Interviewer: What surface of the target does this antibody cover?

Designer: It covers a largely helical face of Saccharomyces acyl-CoA-binding protein 2. The light chain lies over an acidic stretch, and the heavy chain meets a neighbouring patch of hydrophobic and basic side chains.

Interviewer: The target sequence is: MVSQLFEEKAKAVNELPTKPSTDELLELYGLYKQATVGDNDKEKPGIFNMKDRYKWEAWEDLKGKSQEDAEKEYIAYVDNLIAKYSS

The starting antibody Fv is: VH: EVKLDETGGGLVQPGRPMKLSCVASGFPFDLLIINWVRQSPEKGLEWVAQINNKQDNGETYYSDSVKGRFTISRDDSKSSVYLQMNNLRVEDMGIYYCTGLIDYLLYWGQGTSVTVSS VL: DVVMTQTPLSLPVSLGDQASISCRSSQSLIFRIGLKNLRWYLQKPGQSPKVLIYKATNRASGVPDRFSGSGSGTDFTLKISRVEAEDLGVYFCSQYFDNKFTFGGGTKLEIK

Here is the predicted structure of the unmutated complex.
Amino acid sequence: MVSQLFEEKAKAVNELPTKPSTDELLELYGLYKQATVGDNDKEKPGIFNMKDRYKWEAWEDLKGKSQEDAEKEYIAYVDNLIAKYSS
Amino acid sequence: EVKLDETGGGLVQPGRPMKLSCVASGFPFDLLIINWVRQSPEKGLEWVAQINNKQDNGETYYSDSVKGRFTISRDDSKSSVYLQMNNLRVEDMGIYYCTGLIDYLLYWGQGTSVTVSS
Amino acid sequence: DVVMTQTPLSLPVSLGDQASISCRSSQSLIFRIGLKNLRWYLQKPGQSPKVLIYKATNRASGVPDRFSGSGSGTDFTLKISRVEAEDLGVYFCSQYFDNKFTFGGGTKLEIK
């Protein structure tokens, strides 16, 4: 179960004045899934769905990371994005 | 296995245009992200331009050194990418590689030579 | 733009030596997406570059296990545990972020 701080950071990303890059969104997606679900339990999408395949891999790469550590990293990453896009 | 075959290089005078072509095979073309990368003795490997896959609307990106002069385009019916180079300069001289990016692997063609000389 | 700095520019070796090549980025690559986009290449004379390592540590298909990549953040290393004649050539690193590639200046691995 993720913290209230995690939930607040997830909302803050949606309120950024500039949309994060595709790579930044993939990092956020992977950390979000690892923090909220844990290890990736989905089958790898086929090559004809490459967007979902990159999302799947972003989550799969975090396999073995605790939900608590993924939550901390998510929060830290969002803080970096807020600093990047607020200046 | 992704294969890339560049053509269209040669000798060109400064200020003149040249068009390079790249034919890709071995993977569904509309899923490839294609970059042009050039190599010269003075600057080494230098990224030139990108055209994204069709799922990301085929967006194009250019290095600052070529913006406004070069245009990358794709023709999915021919599995081809083009680099239209206008107003060529001596510093544009080099070997131009077509590269294909998929699954974090970068596949390189054999290159086509561009010589810019009076 | 992210600048990639390689050292050394030239690395003379004897066959069988260990070799180590450094690549440093001007921006941190500490999050996994940055690491996923760090690559090492070998360009043999007269050939185009070929990927050796992707995702900072993963060997491409057919690359011998004497090649290993390591590092994080801004500092990355390619190691060759026992140099063979086929390993000679110019090594490049690269990164990719926000649809732009940048490449290191190269390291020439050559015989003493």
């Amino acid at each position: 179960m993720v913290s209230q701080l995690f939930e607040e950071k997830a909302k803050a990303v949606n309120e950024l004045p500039t949309k994060p890059s595709t790579d930044e969104l993939l990092e956020l997606y992977g950390l979000y899934k690892q923090a909220t679900v844990g290890d990736n339990d989905k089958e790898k999408p086929g090559i004809f769905n490459m967007k979902d395949r990159y999302k799947w891999e972003a989550w799969e790469d975090l396999k073995g990371k605790s939900q608590e550590d993924a939550e901390k990293e998510y929060i830290a990453y969002v803080d970096n994005l807020i600093a990047k896009y607020s200046s | 296995e992704v294969k890339l075959d560049e053509t269209g290089g040669g000798l060109v005078q400064p200020g003149r245009p040249m068009k390079l072509s790249c034919v890709a095979s071995g993977f569904p073309f509309d899923l490839l992200i294609i970059n042009w990368v050039r190599q010269s003795p003075e600057k080494g490997l230098e990224w030139v331009a990108q055209i994204n896959n069709k799922q990301d609307n085929g967006e194009t990106y250019y290095s600052d050194s070529v913006k406004g002069r070069f245009t990358i385009s794709r023709d999915d019916s021919k599995s081809s990418v083009y680099l239209q180079m206008n107003n060529l300069r001596v510093e544009d001289m080099g070997i131009y590689y077509c590269t294909g990016l998929i699954d974090y692997l970068l596949y390189w063609g054999q290159g086509t030579s561009v010589t810019v000389s009076s | 733009d992210v600048v990639m700095t390689q050292t050394p520019l030239s690395l003379p070796v004897s066959l069988g030596d260990q070799a180590s090549i450094s690549c440093r980025s001007s921006q941190s690559l500490i999050f996994r997406i940055g690491l996923k986009n760090l690559r090492w290449y070998l360009q043999k004379p007269g050939q185009s570059p070929k990927v050796l390592i992707y995702k900072a540590t993963n060997r491409a298909s057919g690359v011998p296990d004497r090649f290993s990549g390591s590092g994080s953040g801004t500092d990355f290393t390619l190691k060759i545990s026992r140099v063979e004649a086929e390993d000679l050539g110019v090594y490049f690193c690269s990164q990719y972020f926000d649809n732009k590639f940048t490449f290191g200046g190269g390291t020439k691995l050559e015989i003493k």

How should we read the results?

Designer: The structures are computed, and every statement about binding is drawn from them, with nothing measured. Numbering is sequential along each chain rather than following an antibody scheme. Binder residues are marked heavy-chain or light-chain, and unmarked numbered residues are the target's. Each candidate is built on and compared with the baseline, the best design so far.

Interviewer: The first candidate has heavy-chain Q to D at position 55, with light-chain F to G at position 31 and I to V at position 33. What happens?

Designer: The glutamine grazes F48 through K51, the phenylalanine rests on E27 and Y77, and the isoleucine lies against D23, L26 and E27. Predicted affinity rises sharply, making this the baseline. Heavy-chain D55 forms a backbone hydrogen bond to K51, and the valine keeps the isoleucine's contacts. Light-chain I30 now reaches Y77, and light-chain R32 gains a salt bridge to E73. Less bulk may let that loop settle, though no substitution can be credited alone.

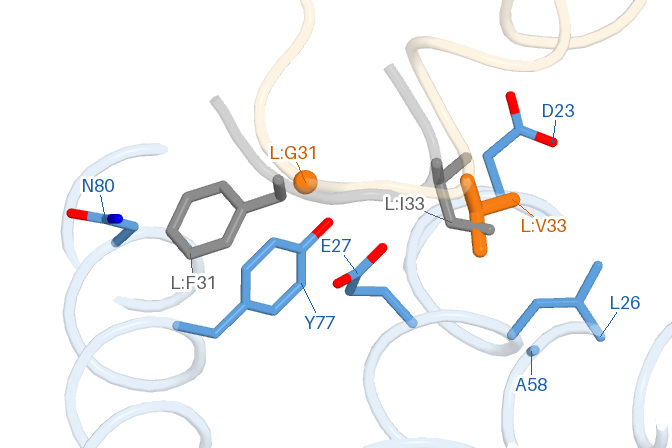
Light-chain I to V at position 33 and F to G at position 31, with old side chains gray, new ones orange and target residues, including D23, L26, E27 and Y77, blue. Each close-up shows one of several predicted models, with close polar atoms joined by dashes; the text follows the consensus of the predictions, so the two can differ.

Interviewer: What about heavy-chain D to K at position 55, with light-chain G to L at position 31 and N to I at position 37?

Designer: The aspartate bonds to K51, the glycine skims E27 and Y77, and the asparagine hydrogen-bonds to D23. The modelled interface deteriorates severely. No reliable binding arrangement emerges, so contacts cannot tell us why.

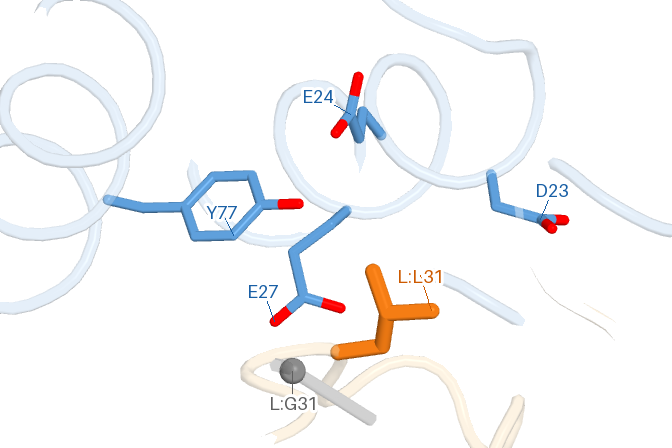
Light-chain G to L at position 31, with target D23, E24, E27 and Y77.

Interviewer: And light-chain G to L at position 31 alone?

Designer: The glycine has only that faint contact with E27 and Y77, yet predicted affinity falls steeply. Again the antibody cannot be placed with confidence. The loop may need glycine's small size or flexibility, although the starting design accommodates phenylalanine in different surroundings.

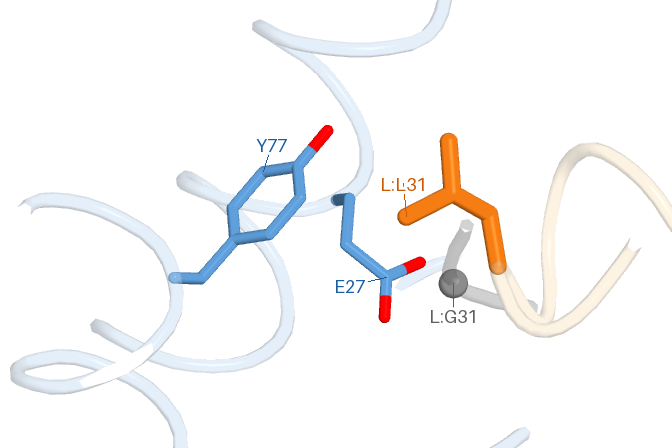
Light-chain G to L at position 31, beside target E27 and Y77.

Interviewer: What comes of heavy-chain L to K at position 31 with light-chain R to A at position 32?

Designer: The leucine touches F48, while the arginine bridges to E27 and E73 and leans on L62. The modelled interaction gets much weaker. The lysine touches M50, but alanine hardly reaches E27. The lost salt bridges are the likely cause, though this pair cannot establish that.

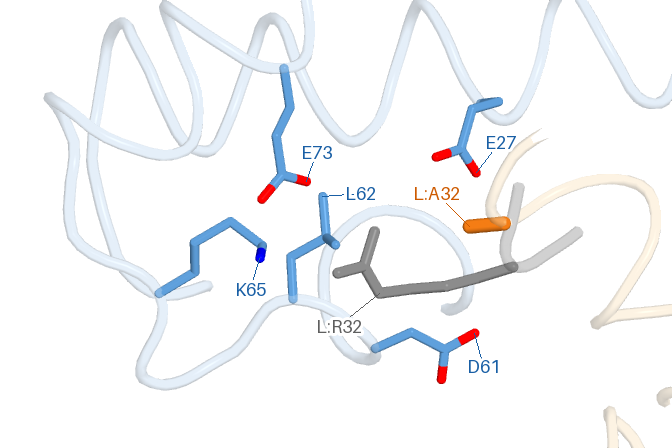
Light-chain R to A at position 32, with target E27, L62 and E73.

Interviewer: How does light-chain N to E at position 58 fare?

Designer: The asparagine has no lasting contact with the target. Predicted affinity rises, and the substitution joins the baseline. Glutamate makes no steady contact either, so the contacts leave the gain unexplained.

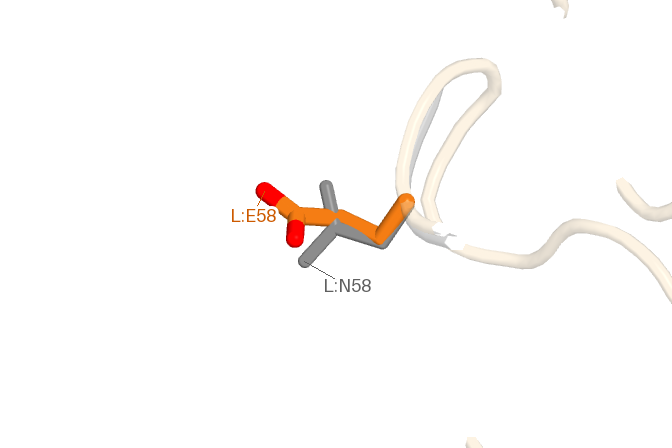
Light-chain N to E at position 58, with no target residue near enough to draw.

Interviewer: Next is heavy-chain D to E at position 55 with light-chain I to V at position 30.

Designer: In this baseline the aspartate only brushes K51, and the isoleucine sits against Y77. The pair is expected to reduce affinity greatly, and it yields no dependable placement. Both changes are conservative, so side-chain length may matter at either site.

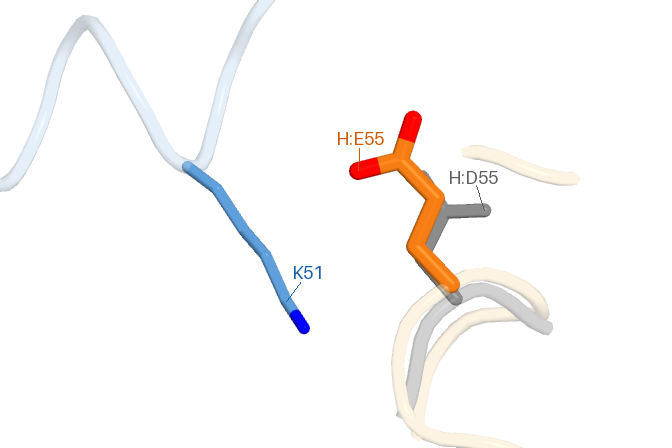
Heavy-chain D to E at position 55, near target K51.

Interviewer: What does light-chain N to R at position 37 do?

Designer: The asparagine hydrogen-bonds to D23. With arginine, the modelled interface deteriorates badly. A salt bridge to D23 forms, but light-chain I30 leaves Y77 and heavy-chain I102 shifts from M50 to I47. The longer side chain may disturb the surrounding fit despite its complementary charge.

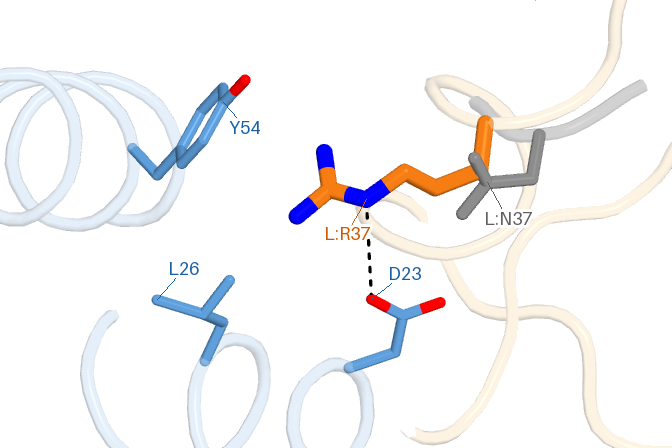
Light-chain N to R at position 37, with target D23, L26 and Y54.

Interviewer: Suppose that substitution comes with heavy-chain N to I at position 53 and light-chain F to Y at position 97?

Designer: Light-chain N37 bonds to D23, heavy-chain N53 has no stable partner, and the phenylalanine grazes S21, E24 and K84. Predicted affinity falls a long way. The arginine pairs with D23, the tyrosine hydrogen-bonds to E24 and K84, and the isoleucine finds no steady contact. Given its effect alone, the arginine is the main suspect.

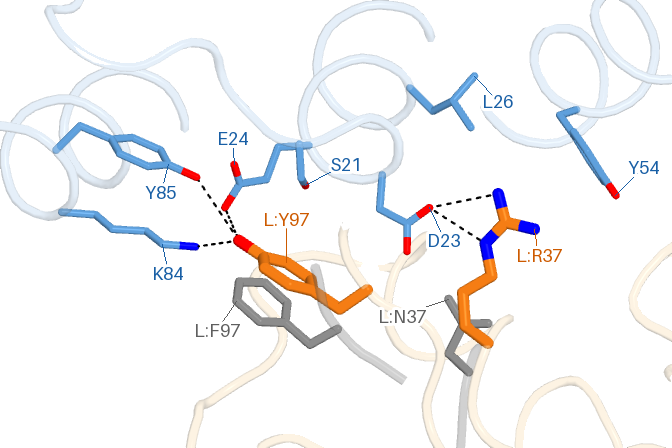
Light-chain F to Y at position 97 and N to R at position 37, with target D23, E24 and K84.

Interviewer: And light-chain R to Q at position 32?

Designer: The arginine holds E27 and E73 through salt bridges and touches L62. The modelled interaction becomes far weaker. Glutamine keeps the L62 contact and the backbone hydrogen bond to E27 but loses the bridges, suggesting that positive charge is what matters between these acidic residues.

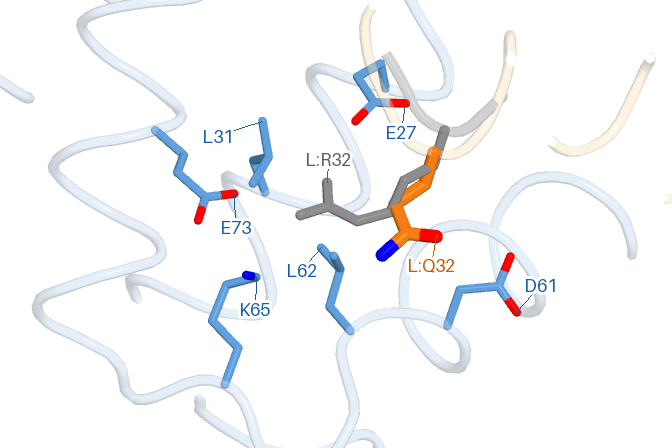
Light-chain R to Q at position 32, among target E27, L62 and E73.

Interviewer: Take heavy-chain D to F at position 56 and D to L at position 103, plus light-chain F to Y at position 97.

Designer: The aspartates form salt bridges with K51 and R53 respectively, and light-chain F97 skims S21, E24 and K84. This combination is expected to reduce affinity substantially. The new heavy-chain residues lie against K51, R53 and their neighbours, and the tyrosine bonds to E24 and K84. Added packing apparently cannot replace the charge pairs, and light-chain K55 also loses its bridge to E57.

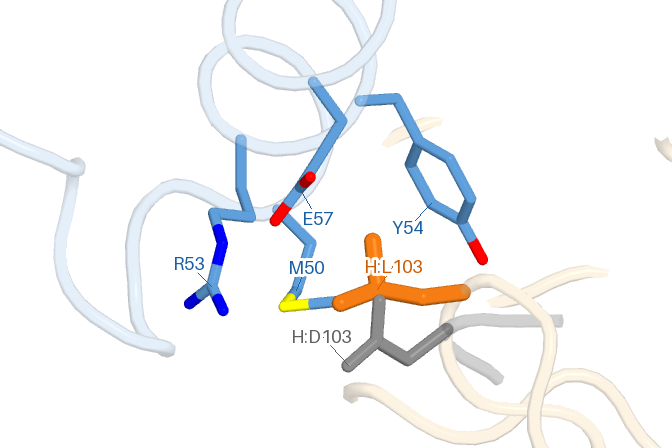
Heavy-chain D to L at position 103, with target M50, R53, Y54 and E57.

Interviewer: What about heavy-chain D to F at position 56 by itself?

Designer: The aspartate pairs with K51, and without it predicted affinity falls sharply. The ring touches K51 but cannot balance its charge, which probably explains much of the loss. Light-chain N37 also loses its bond to D23.

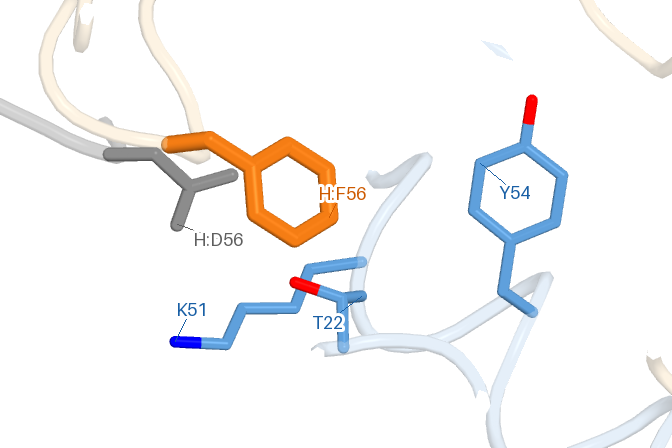
Heavy-chain D to F at position 56, near target T22, K51 and Y54.

Interviewer: What comes of heavy-chain L to K at position 31 with light-chain G to S at position 34?

Designer: The leucine rests on F48, and the glycine hardly meets D23. The modelled interface improves, so both substitutions enter the baseline. Lysine lies along F48 and M50 and hydrogen-bonds to the F48 backbone, while serine stays at the margin. A long carbon chain with a polar tip plausibly suits this spot, and lysine's earlier showing may reflect the accompanying loss of light-chain R32. Neither substitution is tested alone, however.

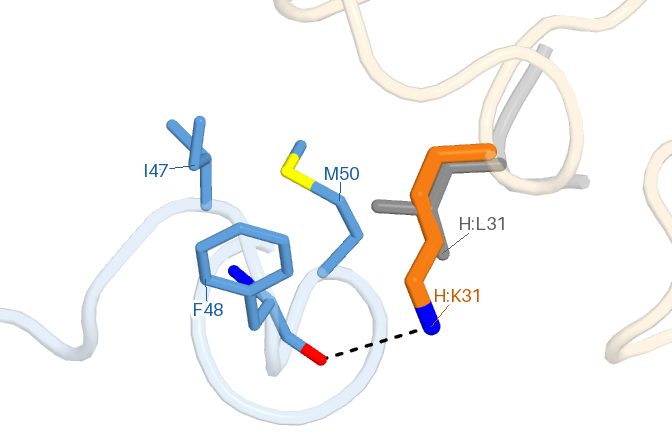
Heavy-chain L to K at position 31, with target I47, F48 and M50.

Interviewer: Now consider heavy-chain D to L at position 103, with light-chain N to R at position 37 and F to Y at position 97.

Designer: The aspartate pairs with R53, the asparagine bonds to D23, and the phenylalanine now rests on S21 and E24. The modelled interaction gets much weaker. Leucine spreads over I47, M50, R53 and Y54, arginine bridges to D23, and tyrosine bonds to E24 and K84. The arginine's bulk and the lost R53 bridge may both contribute.

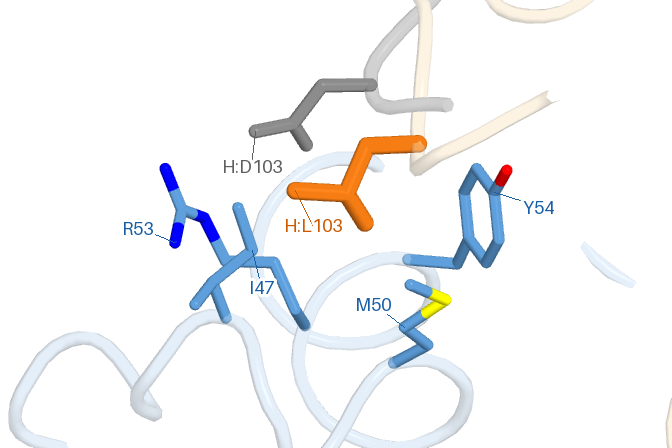
Heavy-chain D to L at position 103, beside target I47, M50, R53 and Y54.

Interviewer: How about light-chain G to S at position 31?

Designer: The glycine only brushes E27 and Y77. Predicted affinity falls. Serine presses against E27, and light-chain F97 loses contact with E24. Even a small side chain seems to carry a cost in this loop, though less than leucine's.

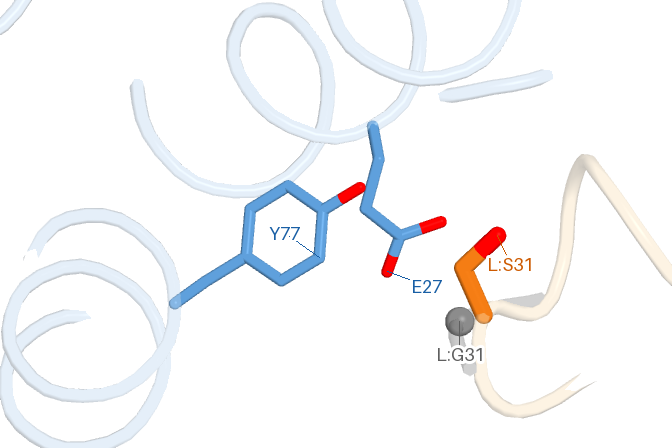
Light-chain G to S at position 31, beside target E27 and Y77.

Interviewer: Another candidate joins heavy-chain D to F at position 56 with light-chain N to R at position 37 and F to Y at position 97.

Designer: The aspartate engages K51, the asparagine D23, and the phenylalanine S21 and E24. The modelled interface deteriorates greatly. The new phenylalanine touches T22, K51 and Y54, arginine pairs with D23, and tyrosine bonds to E24. However, the K51 bridge is gone, and light-chain R32 loses its bridges to E27 and E73, which likely outweighs those gains.

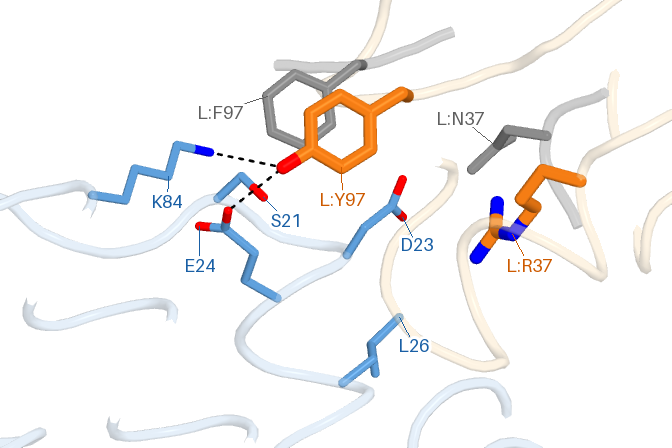
Light-chain F to Y at position 97 and N to R at position 37, near target S21, D23 and E24.

Interviewer: What does light-chain F to Y at position 97 do alone?

Designer: The phenylalanine lies against S21 and E24. Predicted affinity is essentially unchanged, and the baseline stays. Tyrosine keeps the S21 contact and hydrogen-bonds to E24, K84 and Y85, perhaps merely replacing bonds to water. This suggests that its companions drive the losses in the combined candidates.

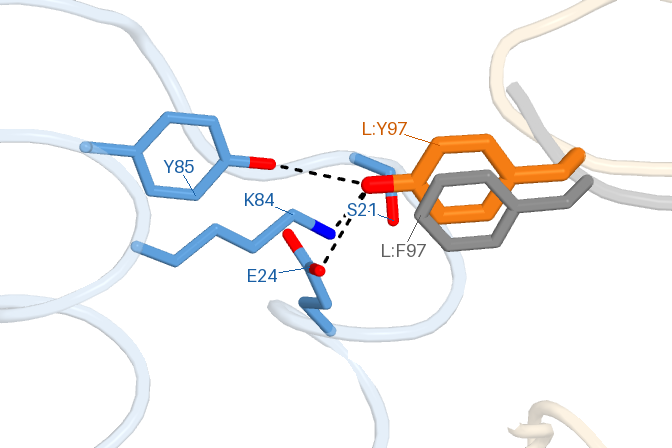
Light-chain F to Y at position 97, with target S21, E24, K84 and Y85.

Interviewer: And heavy-chain D to F at position 56 together with D to L at position 103?

Designer: These aspartates pair with K51 and R53. Replacing both is expected to reduce affinity steeply. Phenylalanine touches K51 and Y54, and leucine touches M50, R53 and Y54. The likely cost is leaving both basic residues without their acidic partners.

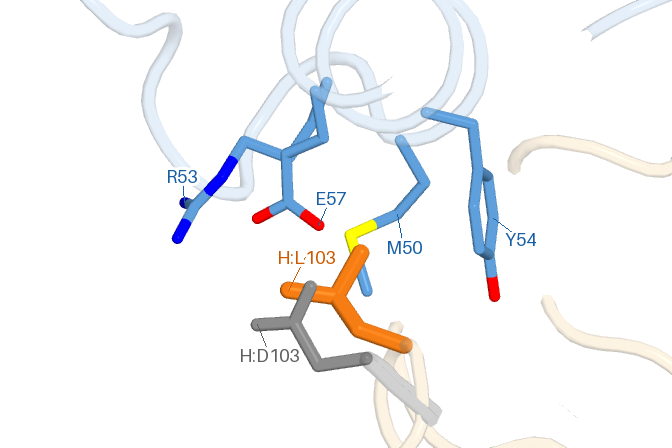
Heavy-chain D to L at position 103, near target M50, R53, Y54 and E57.

Interviewer: What about heavy-chain D to L at position 103 alone?

Designer: The aspartate bridges to R53 and makes a backbone hydrogen bond to Y54, but sits near the like-charged E57. The modelled interaction gets weaker. Leucine keeps the backbone bond and lies against M50, R53 and Y54, while heavy-chain K31 loses its bond to F48. The salt bridge seems worth more than the extra packing and relief from repulsion.

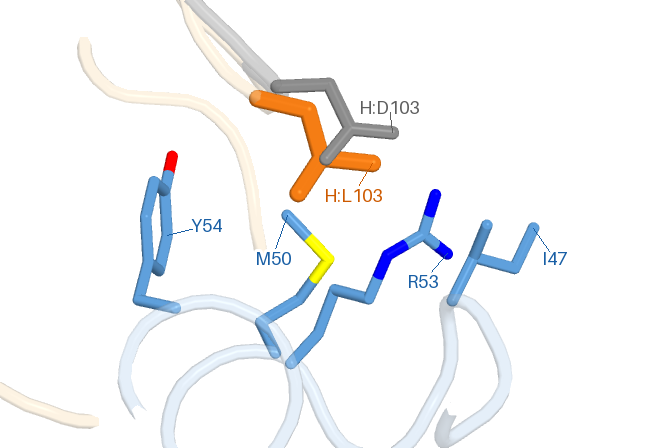
Heavy-chain D to L at position 103, with target I47, M50, R53 and Y54.

Interviewer: Which design comes out best overall?

Designer: It is the one carrying heavy-chain K31 and D55 with light-chain G31, V33, S34 and E58. Its predicted affinity is far above the starting design's, and its interface is modelled with confidence. Its sequence is: VH: EVKLDETGGGLVQPGRPMKLSCVASGFPFDKLIINWVRQSPEKGLEWVAQINNKDDNGETYYSDSVKGRFTISRDDSKSSVYLQMNNLRVEDMGIYYCTGLIDYLLYWGQGTSVTVSS VL: DVVMTQTPLSLPVSLGDQASISCRSSQSLIGRVSLKNLRWYLQKPGQSPKVLIYKATERASGVPDRFSGSGSGTDFTLKISRVEAEDLGVYFCSQYFDNKFTFGGGTKLEIK

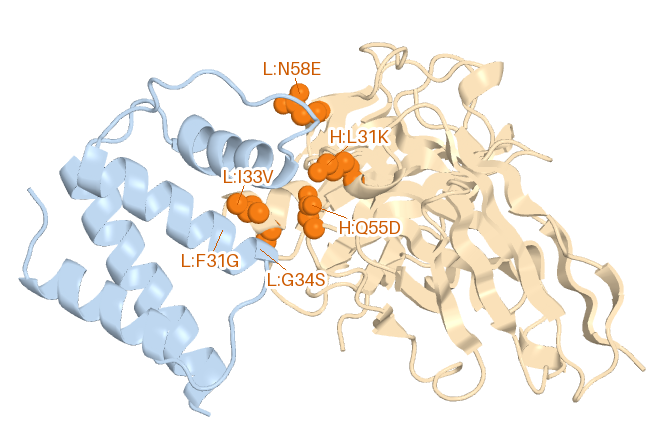
The whole final complex, with the target pale blue, the binder pale orange and side chains that differ from the start as orange spheres.

Interviewer: So what does this target want from a binder?

Designer: The predictions favor matched charges on both sides of the site. Single substitutions support arginine at light-chain position 32, between E27 and E73, and aspartates at heavy-chain positions 56 and 103, facing K51 and R53. Light-chain K36 and K55 add salt bridges around E57, though neither is varied.

Packing comes from heavy-chain F27, P28, I102 and Y104 over I47, M50 and Y54, and from light-chain I30 and V33 on Y77 and L26. The modelled fit favors glycine at light-chain position 31 and the compact, polar asparagine at light-chain position 37. Heavy-chain K31 and D55 also look suitable, but their support comes only from combinations.

The predictions argue against adding bulk at light-chain positions 31 and 37, trading salt bridges for hydrophobic contact, and assuming that a new hydrogen bond or charge pair helps whatever happens to its neighbours.